Student: The target is a DUF86 domain-containing protein from Methanospirillum.

Target sequence: MKDDRVFIRHILDEVAFIIKEGKGLNYEDLVSNETLKRAVIRSLEIIGEATKNLSEDFRKKHPDIEWRELAGLRDKLIHHYFGINWKRVWDVIKNLIPEIEDKLRKISEE

Starting nanobody, numbered sequentially: EVQLVESGGGLVQAGGSLRLSCVASGIDVSKSWLAWYRQPPGNERDWVATIDGDFILYADSVKGRFTVSRDNAKNTLYLQMNSLEPEDTATYYCWDVDNEIWGQGTLVTVSS

Tutor: All structures and outcomes here are computed predictions, not measurements.

Student: The first candidate is W33H+F55N. The binder's Trp33, in CDR1, packs against the target's Lys76, Leu77, Arg88 and Val92 and hydrogen-bonds to Asp91. Its Phe55, in CDR2, rests on the target's Glu69, Leu73 and Lys76. Does this pair reduce affinity?

Tutor: Yes, predicted affinity falls sharply, and no reliable pose emerges. Both replacements are smaller and more polar, so they probably cover less of the target's nonpolar surface.

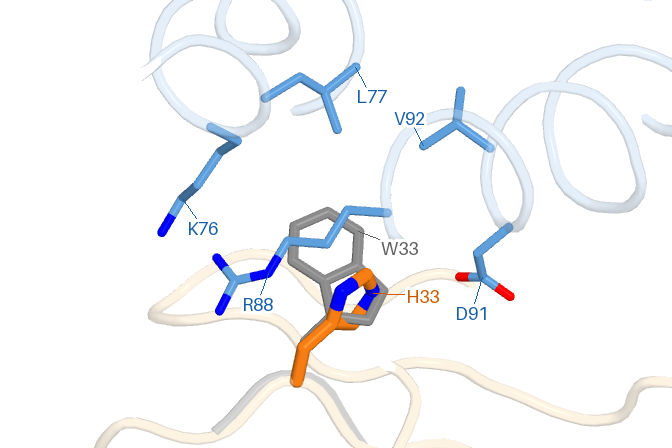
W33H overlaid on the parent's pose near Lys76, Leu77, Arg88, Asp91 and Val92, with the old side chain gray, the new one orange and target residues blue. Each close-up shows one of several predicted models, with close polar atoms joined by dashes; only those that persist from model to model count as bonds in the text.

Student: In CDR2, Thr50 hydrogen-bonds to the target's Asp91, while Val97 in CDR3 sits against its Lys87, Arg88 and Asp91. Tell me whether T50R+V97E gains or loses affinity.

Tutor: It loses a great deal of predicted affinity, and its placement is uncertain. Opposite charges are available nearby, but arginine may be too long here, and glutamate could repel the target's Asp91.

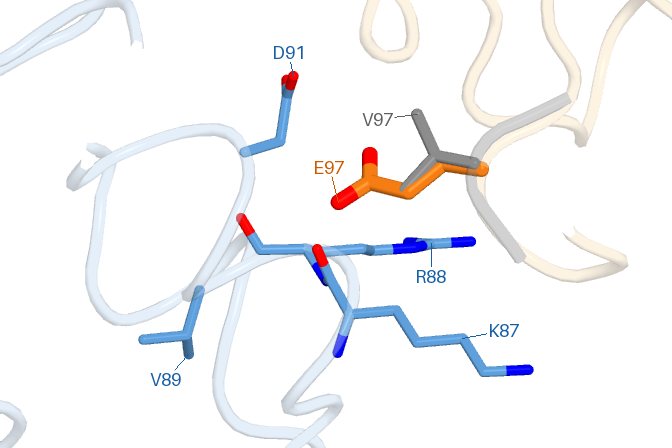
V97E overlaid on the parent's pose beside the target's Lys87, Arg88 and Asp91.

Student: Also in CDR2, Asp54 meets the target's Arg68 through a salt bridge and a backbone hydrogen bond, and Leu57 contacts its Glu66, Glu69 and Leu96. Would D54N+L57T be an upgrade?

Tutor: No, a large predicted downgrade, without a trustworthy pose. The pair removes a charge and shrinks a hydrophobic side chain, and either could be responsible.

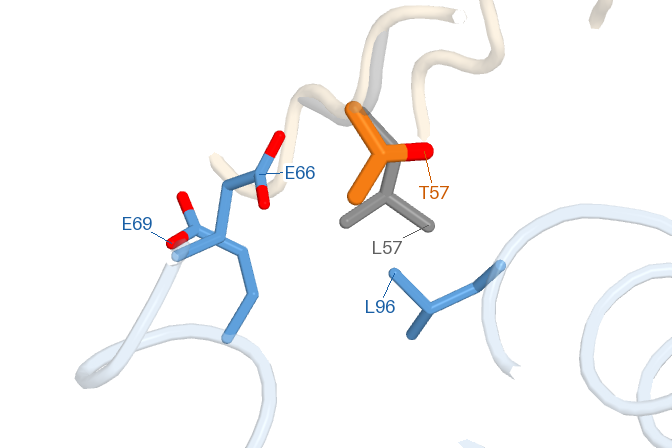
L57T overlaid on the parent's pose near the target's Glu66, Glu69 and Leu96.

Student: W33Q+L57R replaces the ring lying on the target's Leu77 and Val92 and the leucine touching its Leu96. Is this a weaker or stronger partner?

Tutor: Much weaker, the prediction suggests, with no dependable binding mode. Arginine might reach the target's glutamates, but both mutations put polar groups against nonpolar surface, which is probably costly.

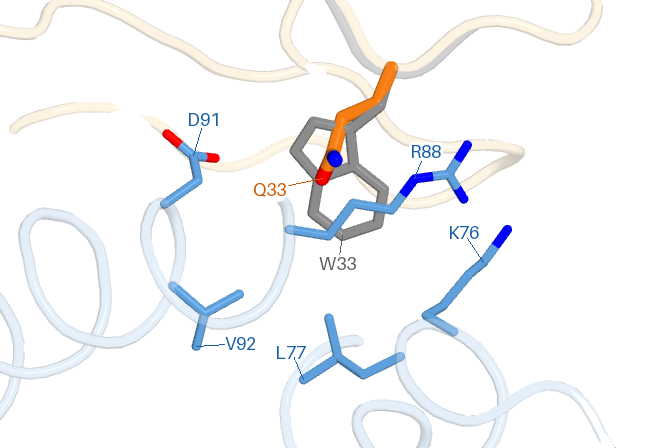
W33Q overlaid on the parent's pose among the target's Lys76, Leu77, Arg88, Asp91 and Val92.

Student: F55L alone changes the ring resting on the target's Glu69, Leu73 and Lys76. Does it loosen the binder's hold?

Tutor: Yes, the predicted hold is greatly reduced, and the pose becomes unreliable. Leucine is still hydrophobic, so this spot likely needs the size or flat face of phenylalanine too.

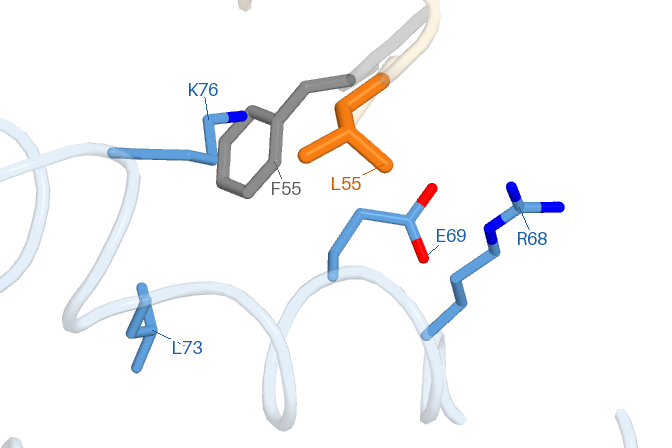
F55L with the target's Arg68, Glu69, Leu73 and Lys76.

Student: In CDR3, Asp98 hydrogen-bonds to the target's Asn85 and, through backbone, to Lys87, and forms a salt bridge with Arg88. The binder's Glu100 leans on that same lysine. Judge D98Y+E100D: does binding drop?

Tutor: Yes, it drops steeply in the prediction, leaving no convincing pose. Tyrosine cannot make the salt bridge, and aspartate has less reach than glutamate, so the loop may lose its grip on this basic patch.

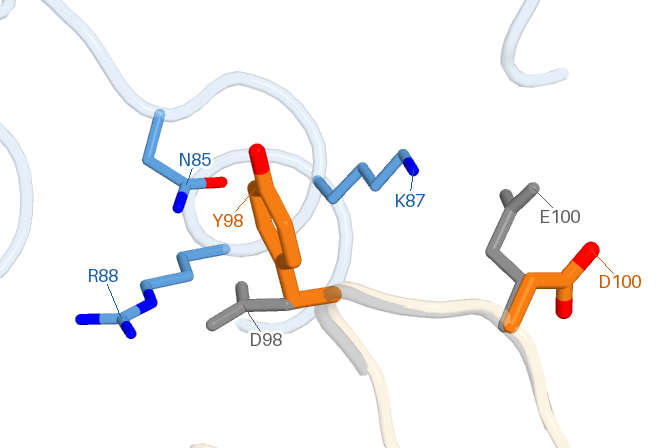
D98Y+E100D overlaid on the parent's pose beside the target's Asn85, Lys87 and Arg88.

Student: Trp33 and Thr50 both hydrogen-bond to the target's Asp91. Does W33E+T50Y reduce affinity?

Tutor: Yes, computed affinity decreases greatly, and the binder has no clear placement. Glutamate trades a broad ring for a negative charge near that aspartate, while tyrosine may crowd the site.

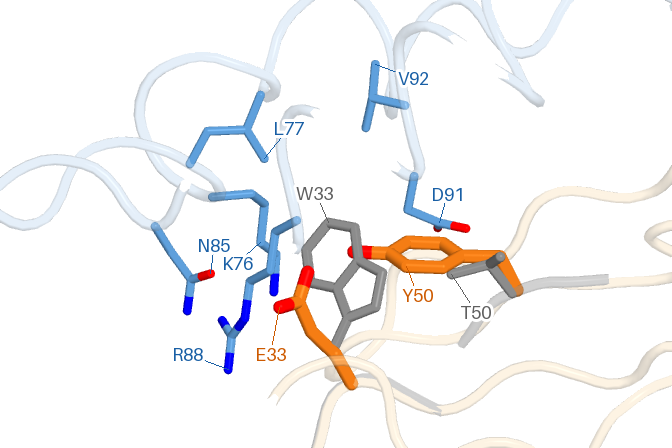
W33E+T50Y overlaid on the parent's pose near the target's Lys76, Arg88, Asp91 and Val92.

Student: Asp54 pairs with the target's Arg68, whereas Ile56 in CDR2 only grazes its Glu66 and Glu69. Does D54S+I56D gain or lose affinity?

Tutor: It is predicted to lose heavily, and no credible complex forms in the model. Moving the negative charge from a position facing arginine to one near glutamates plausibly turns attraction into repulsion.

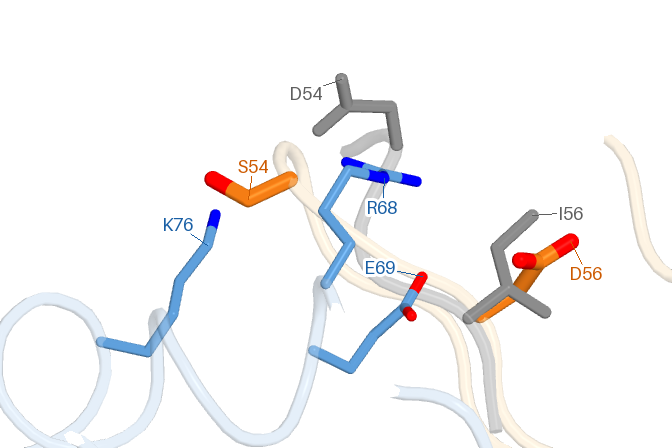
D54S+I56D overlaid on the parent's pose with the target's Arg68, Glu69 and Lys76.

Student: Leu57 touches the target's Glu66, Glu69 and Leu96, and Asp98 engages its Asn85, Lys87 and Arg88. Suppose someone swaps in L57I+D98E. Is that an upgrade?

Tutor: Yes, a predicted upgrade, and it becomes the parent sequence. Ile57 keeps the target's Glu69 and Leu96, and Glu98 keeps the Asn85 hydrogen bond and Arg88 salt bridge. Preserving the chemistry while adjusting shape may improve the fit, though neither mutation can be credited alone. The contacts don't explain the gain, since several disappear, including the backbone bond to the target's Lys87 and Asp54's salt bridge.

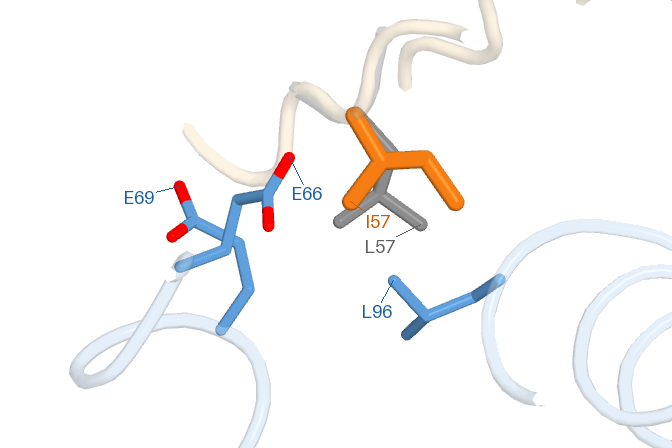
L57I beside the target's Glu66, Glu69 and Leu96.

Student: In this parent's CDR2, Asp52 forms salt bridges with the target's Lys76 and Arg88, plus a backbone hydrogen bond with Lys76. Tyr58 just brushes the target's Glu66. Is D52N+Y58R weaker or stronger?

Tutor: Stronger, according to the prediction, so both mutations carry forward. Asn52 gives up the salt bridges but keeps the backbone bond and adds another hydrogen bond to Lys76. Arg58 only skims the target's Glu66 and Glu99, though its charge may suit them. The binder's Trp47 and Phe55 now reach the target's Leu96, and Ile56 gains a backbone hydrogen bond with Glu69, so the loop may sit better.

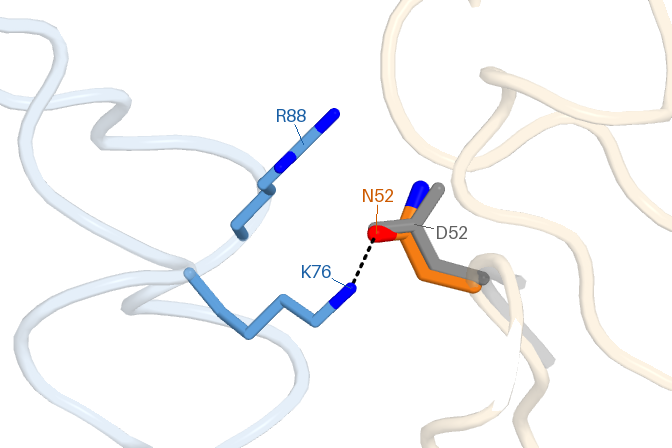
D52N with the target's Lys76 and Arg88.

Student: T50S trims a methyl group from the residue hydrogen-bonding to the target's Asp91. Does it reduce the hold?

Tutor: No, the modelled hold becomes firmer, and Ser50 joins the parent sequence. The hydrogen bond survives, and a smaller side chain may position its hydroxyl more easily. That is tentative, because some packing is lost, including that of Trp47 and Phe55 on the target's Leu96.

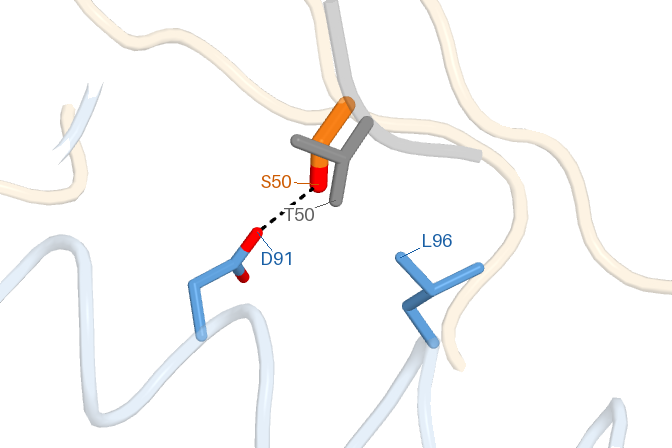
T50S near the target's Asp91 and Leu96.

Student: Ile56 now has its backbone bond to the target's Glu69, and Val97 packs against its Lys87 and Asp91. Judge I56Y+V97M: does binding drop?

Tutor: Yes, predicted binding drops substantially. Tyr56 retains the bond, and Met97 even adds contact with the target's Arg88. However, the binder's Trp33 stops packing on Lys76, and Glu98 on Arg88, so the extra bulk may displace more useful contacts.

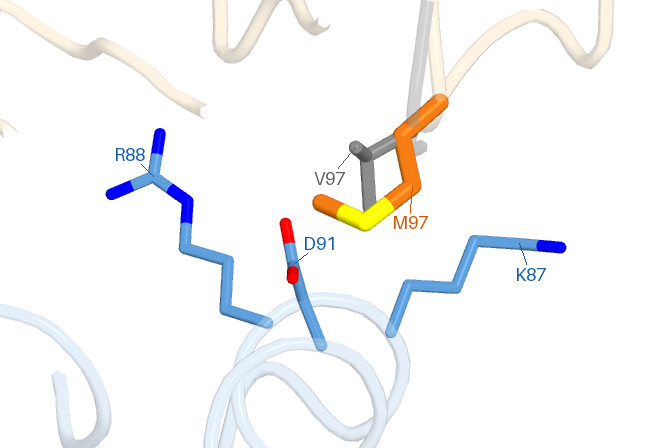
V97M against the target's Lys87, Arg88 and Asp91.

Student: Gly53 in CDR2 lies at the edge of the target's Lys76, and Glu100 now forms a salt bridge with its Lys87. Does G53A+E100D reduce affinity?

Tutor: Yes, expected affinity is far lower, and the pose is doubtful. Alanine may restrict a turn that needs glycine's flexibility, or aspartate may fall short of the lysine. Both candidates carrying E100D fare poorly, but neither isolates it.

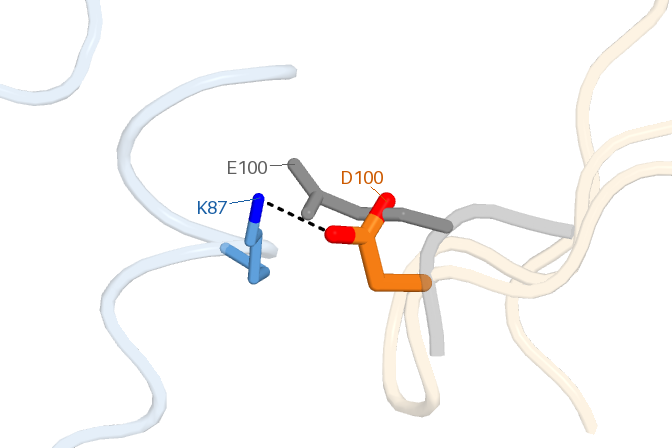
E100D beside the target's Lys87.

Student: Val97 contacts the target's Lys87 and Asp91, while Glu98 hydrogen-bonds to its Asn85 and pairs with Arg88. Tell me whether V97L+E98Q gains or loses affinity.

Tutor: It loses much of its predicted affinity, with no settled pose. Glutamine can hydrogen-bond but lacks the charge for a salt bridge, and leucine may not fit valine's space.

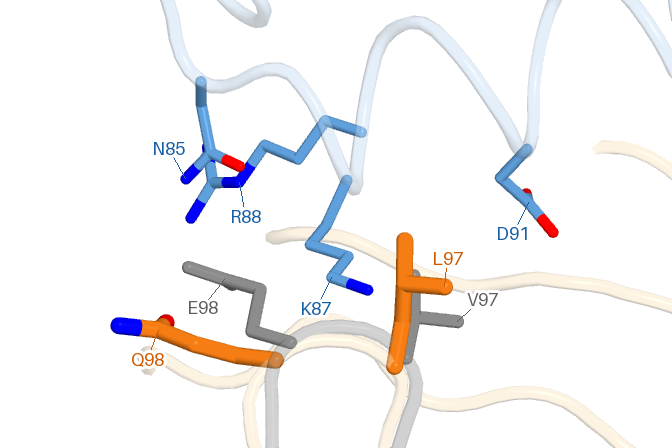
V97L+E98Q overlaid on the parent's pose near the target's Asn85, Lys87, Arg88 and Asp91.

Student: Would I56P, at the residue with the backbone bond to the target's Glu69, be an upgrade?

Tutor: No, a major downgrade in the prediction. Pro56 loses that bond and merely grazes the target's Glu66. The binder also loses Asn52's backbone bond to Lys76, Asp54's to Arg68, and Trp33's packing on Lys76. Proline has no amide hydrogen and constrains the chain, so it probably distorts CDR2.

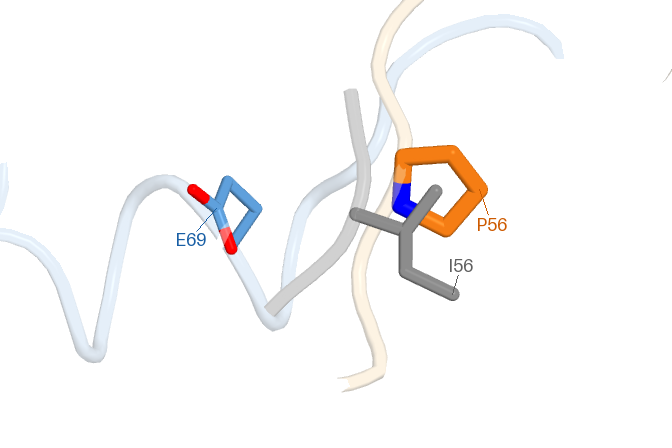
I56P next to the target's Glu69.

Student: Phe55 lies on the target's Glu69, Leu73 and Lys76, and Val97 on its Lys87 and Asp91. Is F55Y+V97W a weaker or stronger partner?

Tutor: Far weaker, it appears from the model, which cannot place it reliably. Tryptophan may overfill valine's space, or tyrosine's hydroxyl may be poorly accommodated, so aromaticity alone guarantees nothing.

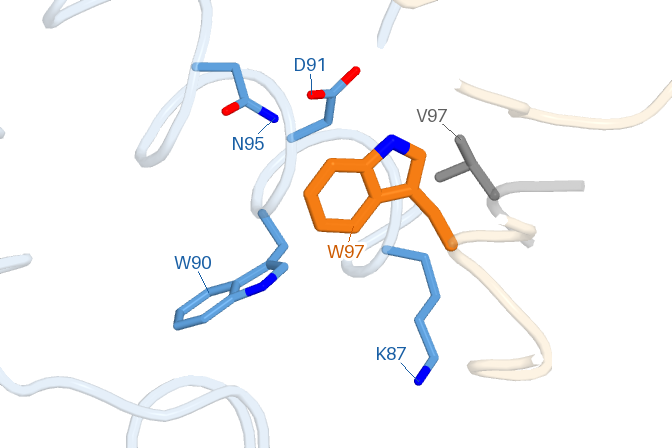
V97W with the target's Lys87, Trp90, Asp91 and Asn95.

Student: Lys31 in CDR1 makes only glancing contact with the target's Arg88. Does K31R reduce the hold?

Tutor: No, the predicted hold is essentially unaffected, and the parent keeps Lys31. Arginine has the same charge and equally marginal contact, which probably explains the indifference.

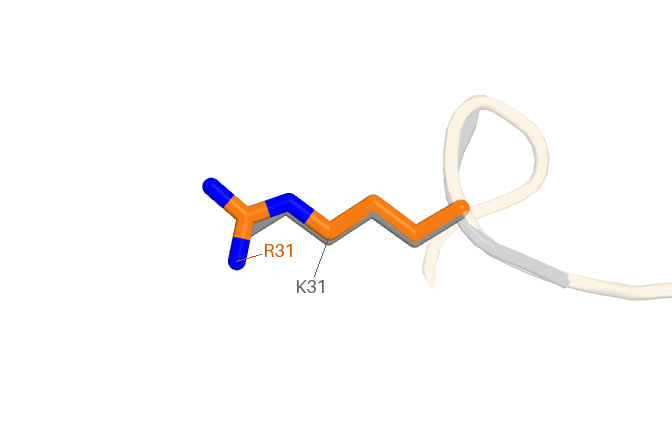
K31R, with no target residue close enough to be drawn.

Student: F55T replaces the ring against the target's Glu69, Leu73 and Lys76. Does binding drop?

Tutor: Yes, computed binding falls a long way, without a dependable pose. Like leucine, threonine probably cannot cover the surface that phenylalanine spans.

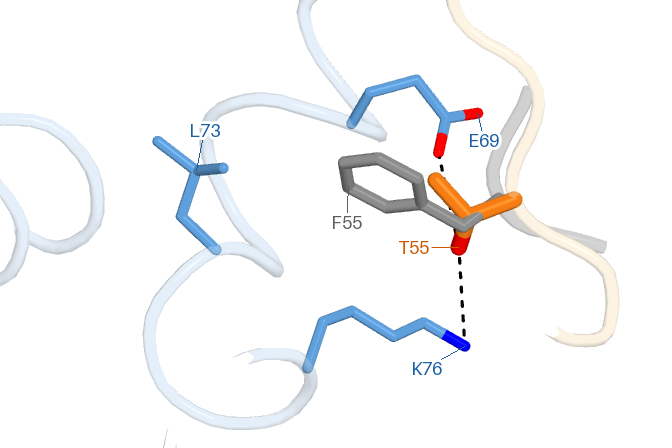
F55T near the target's Glu69, Leu73 and Lys76.

Student: Which design is best overall?

Tutor: The one carrying T50S+D52N+L57I+Y58R+D98E, which is predicted to bind far better than the start, with a confidently modelled interface.

Final sequence: EVQLVESGGGLVQAGGSLRLSCVASGIDVSKSWLAWYRQPPGNERDWVASINGDFIIRADSVKGRFTVSRDNAKNTLYLQMNSLEPEDTATYYCWDVENEIWGQGTLVTVSS

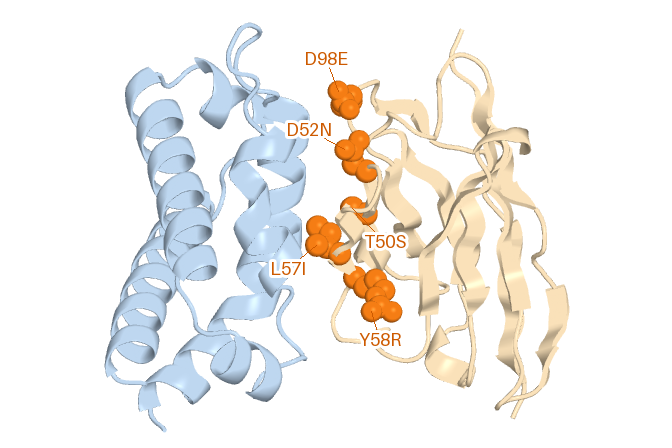
The final complex, with the target pale blue, the binder pale orange and side chains that differ from the start as orange spheres.

Student: What does this target want from a binder?

Tutor: The predictions favor broad rings against its helices: Trp33 over the target's Lys76, Leu77, Arg88 and Val92, and Phe55 over Glu69, Leu73 and Lys76. The evidence is most direct for Phe55, since Trp33 only changes in pairs. They also favor compact hydrophobic residues, with Ile57 against the target's Leu96 and Val97 against its Lys87 and Asp91.

Among polar contacts, the favored design offers a small hydroxyl at 50 for the target's Asp91, a neutral amide at 52 for Lys76, and glutamates at 98 and 100 for Arg88 and Lys87. CDR2 adds backbone hydrogen bonds at 52, 54 and 56. The framework contributes too, though it is never varied: Tyr37 and Trp47 meet the target's Asn95, while Asp60 and Lys63 pair with its Lys103 and Glu66.

The predictions argue against shrinking Phe55 or placing proline at 56. Less certainly, because the mutations come in pairs, they discourage replacing Trp33, enlarging 50 or 97, making 57 polar, and neutralizing 98 or shortening 100. Every predicted gain comes from a candidate that keeps both rings and makes mostly subtle changes around them.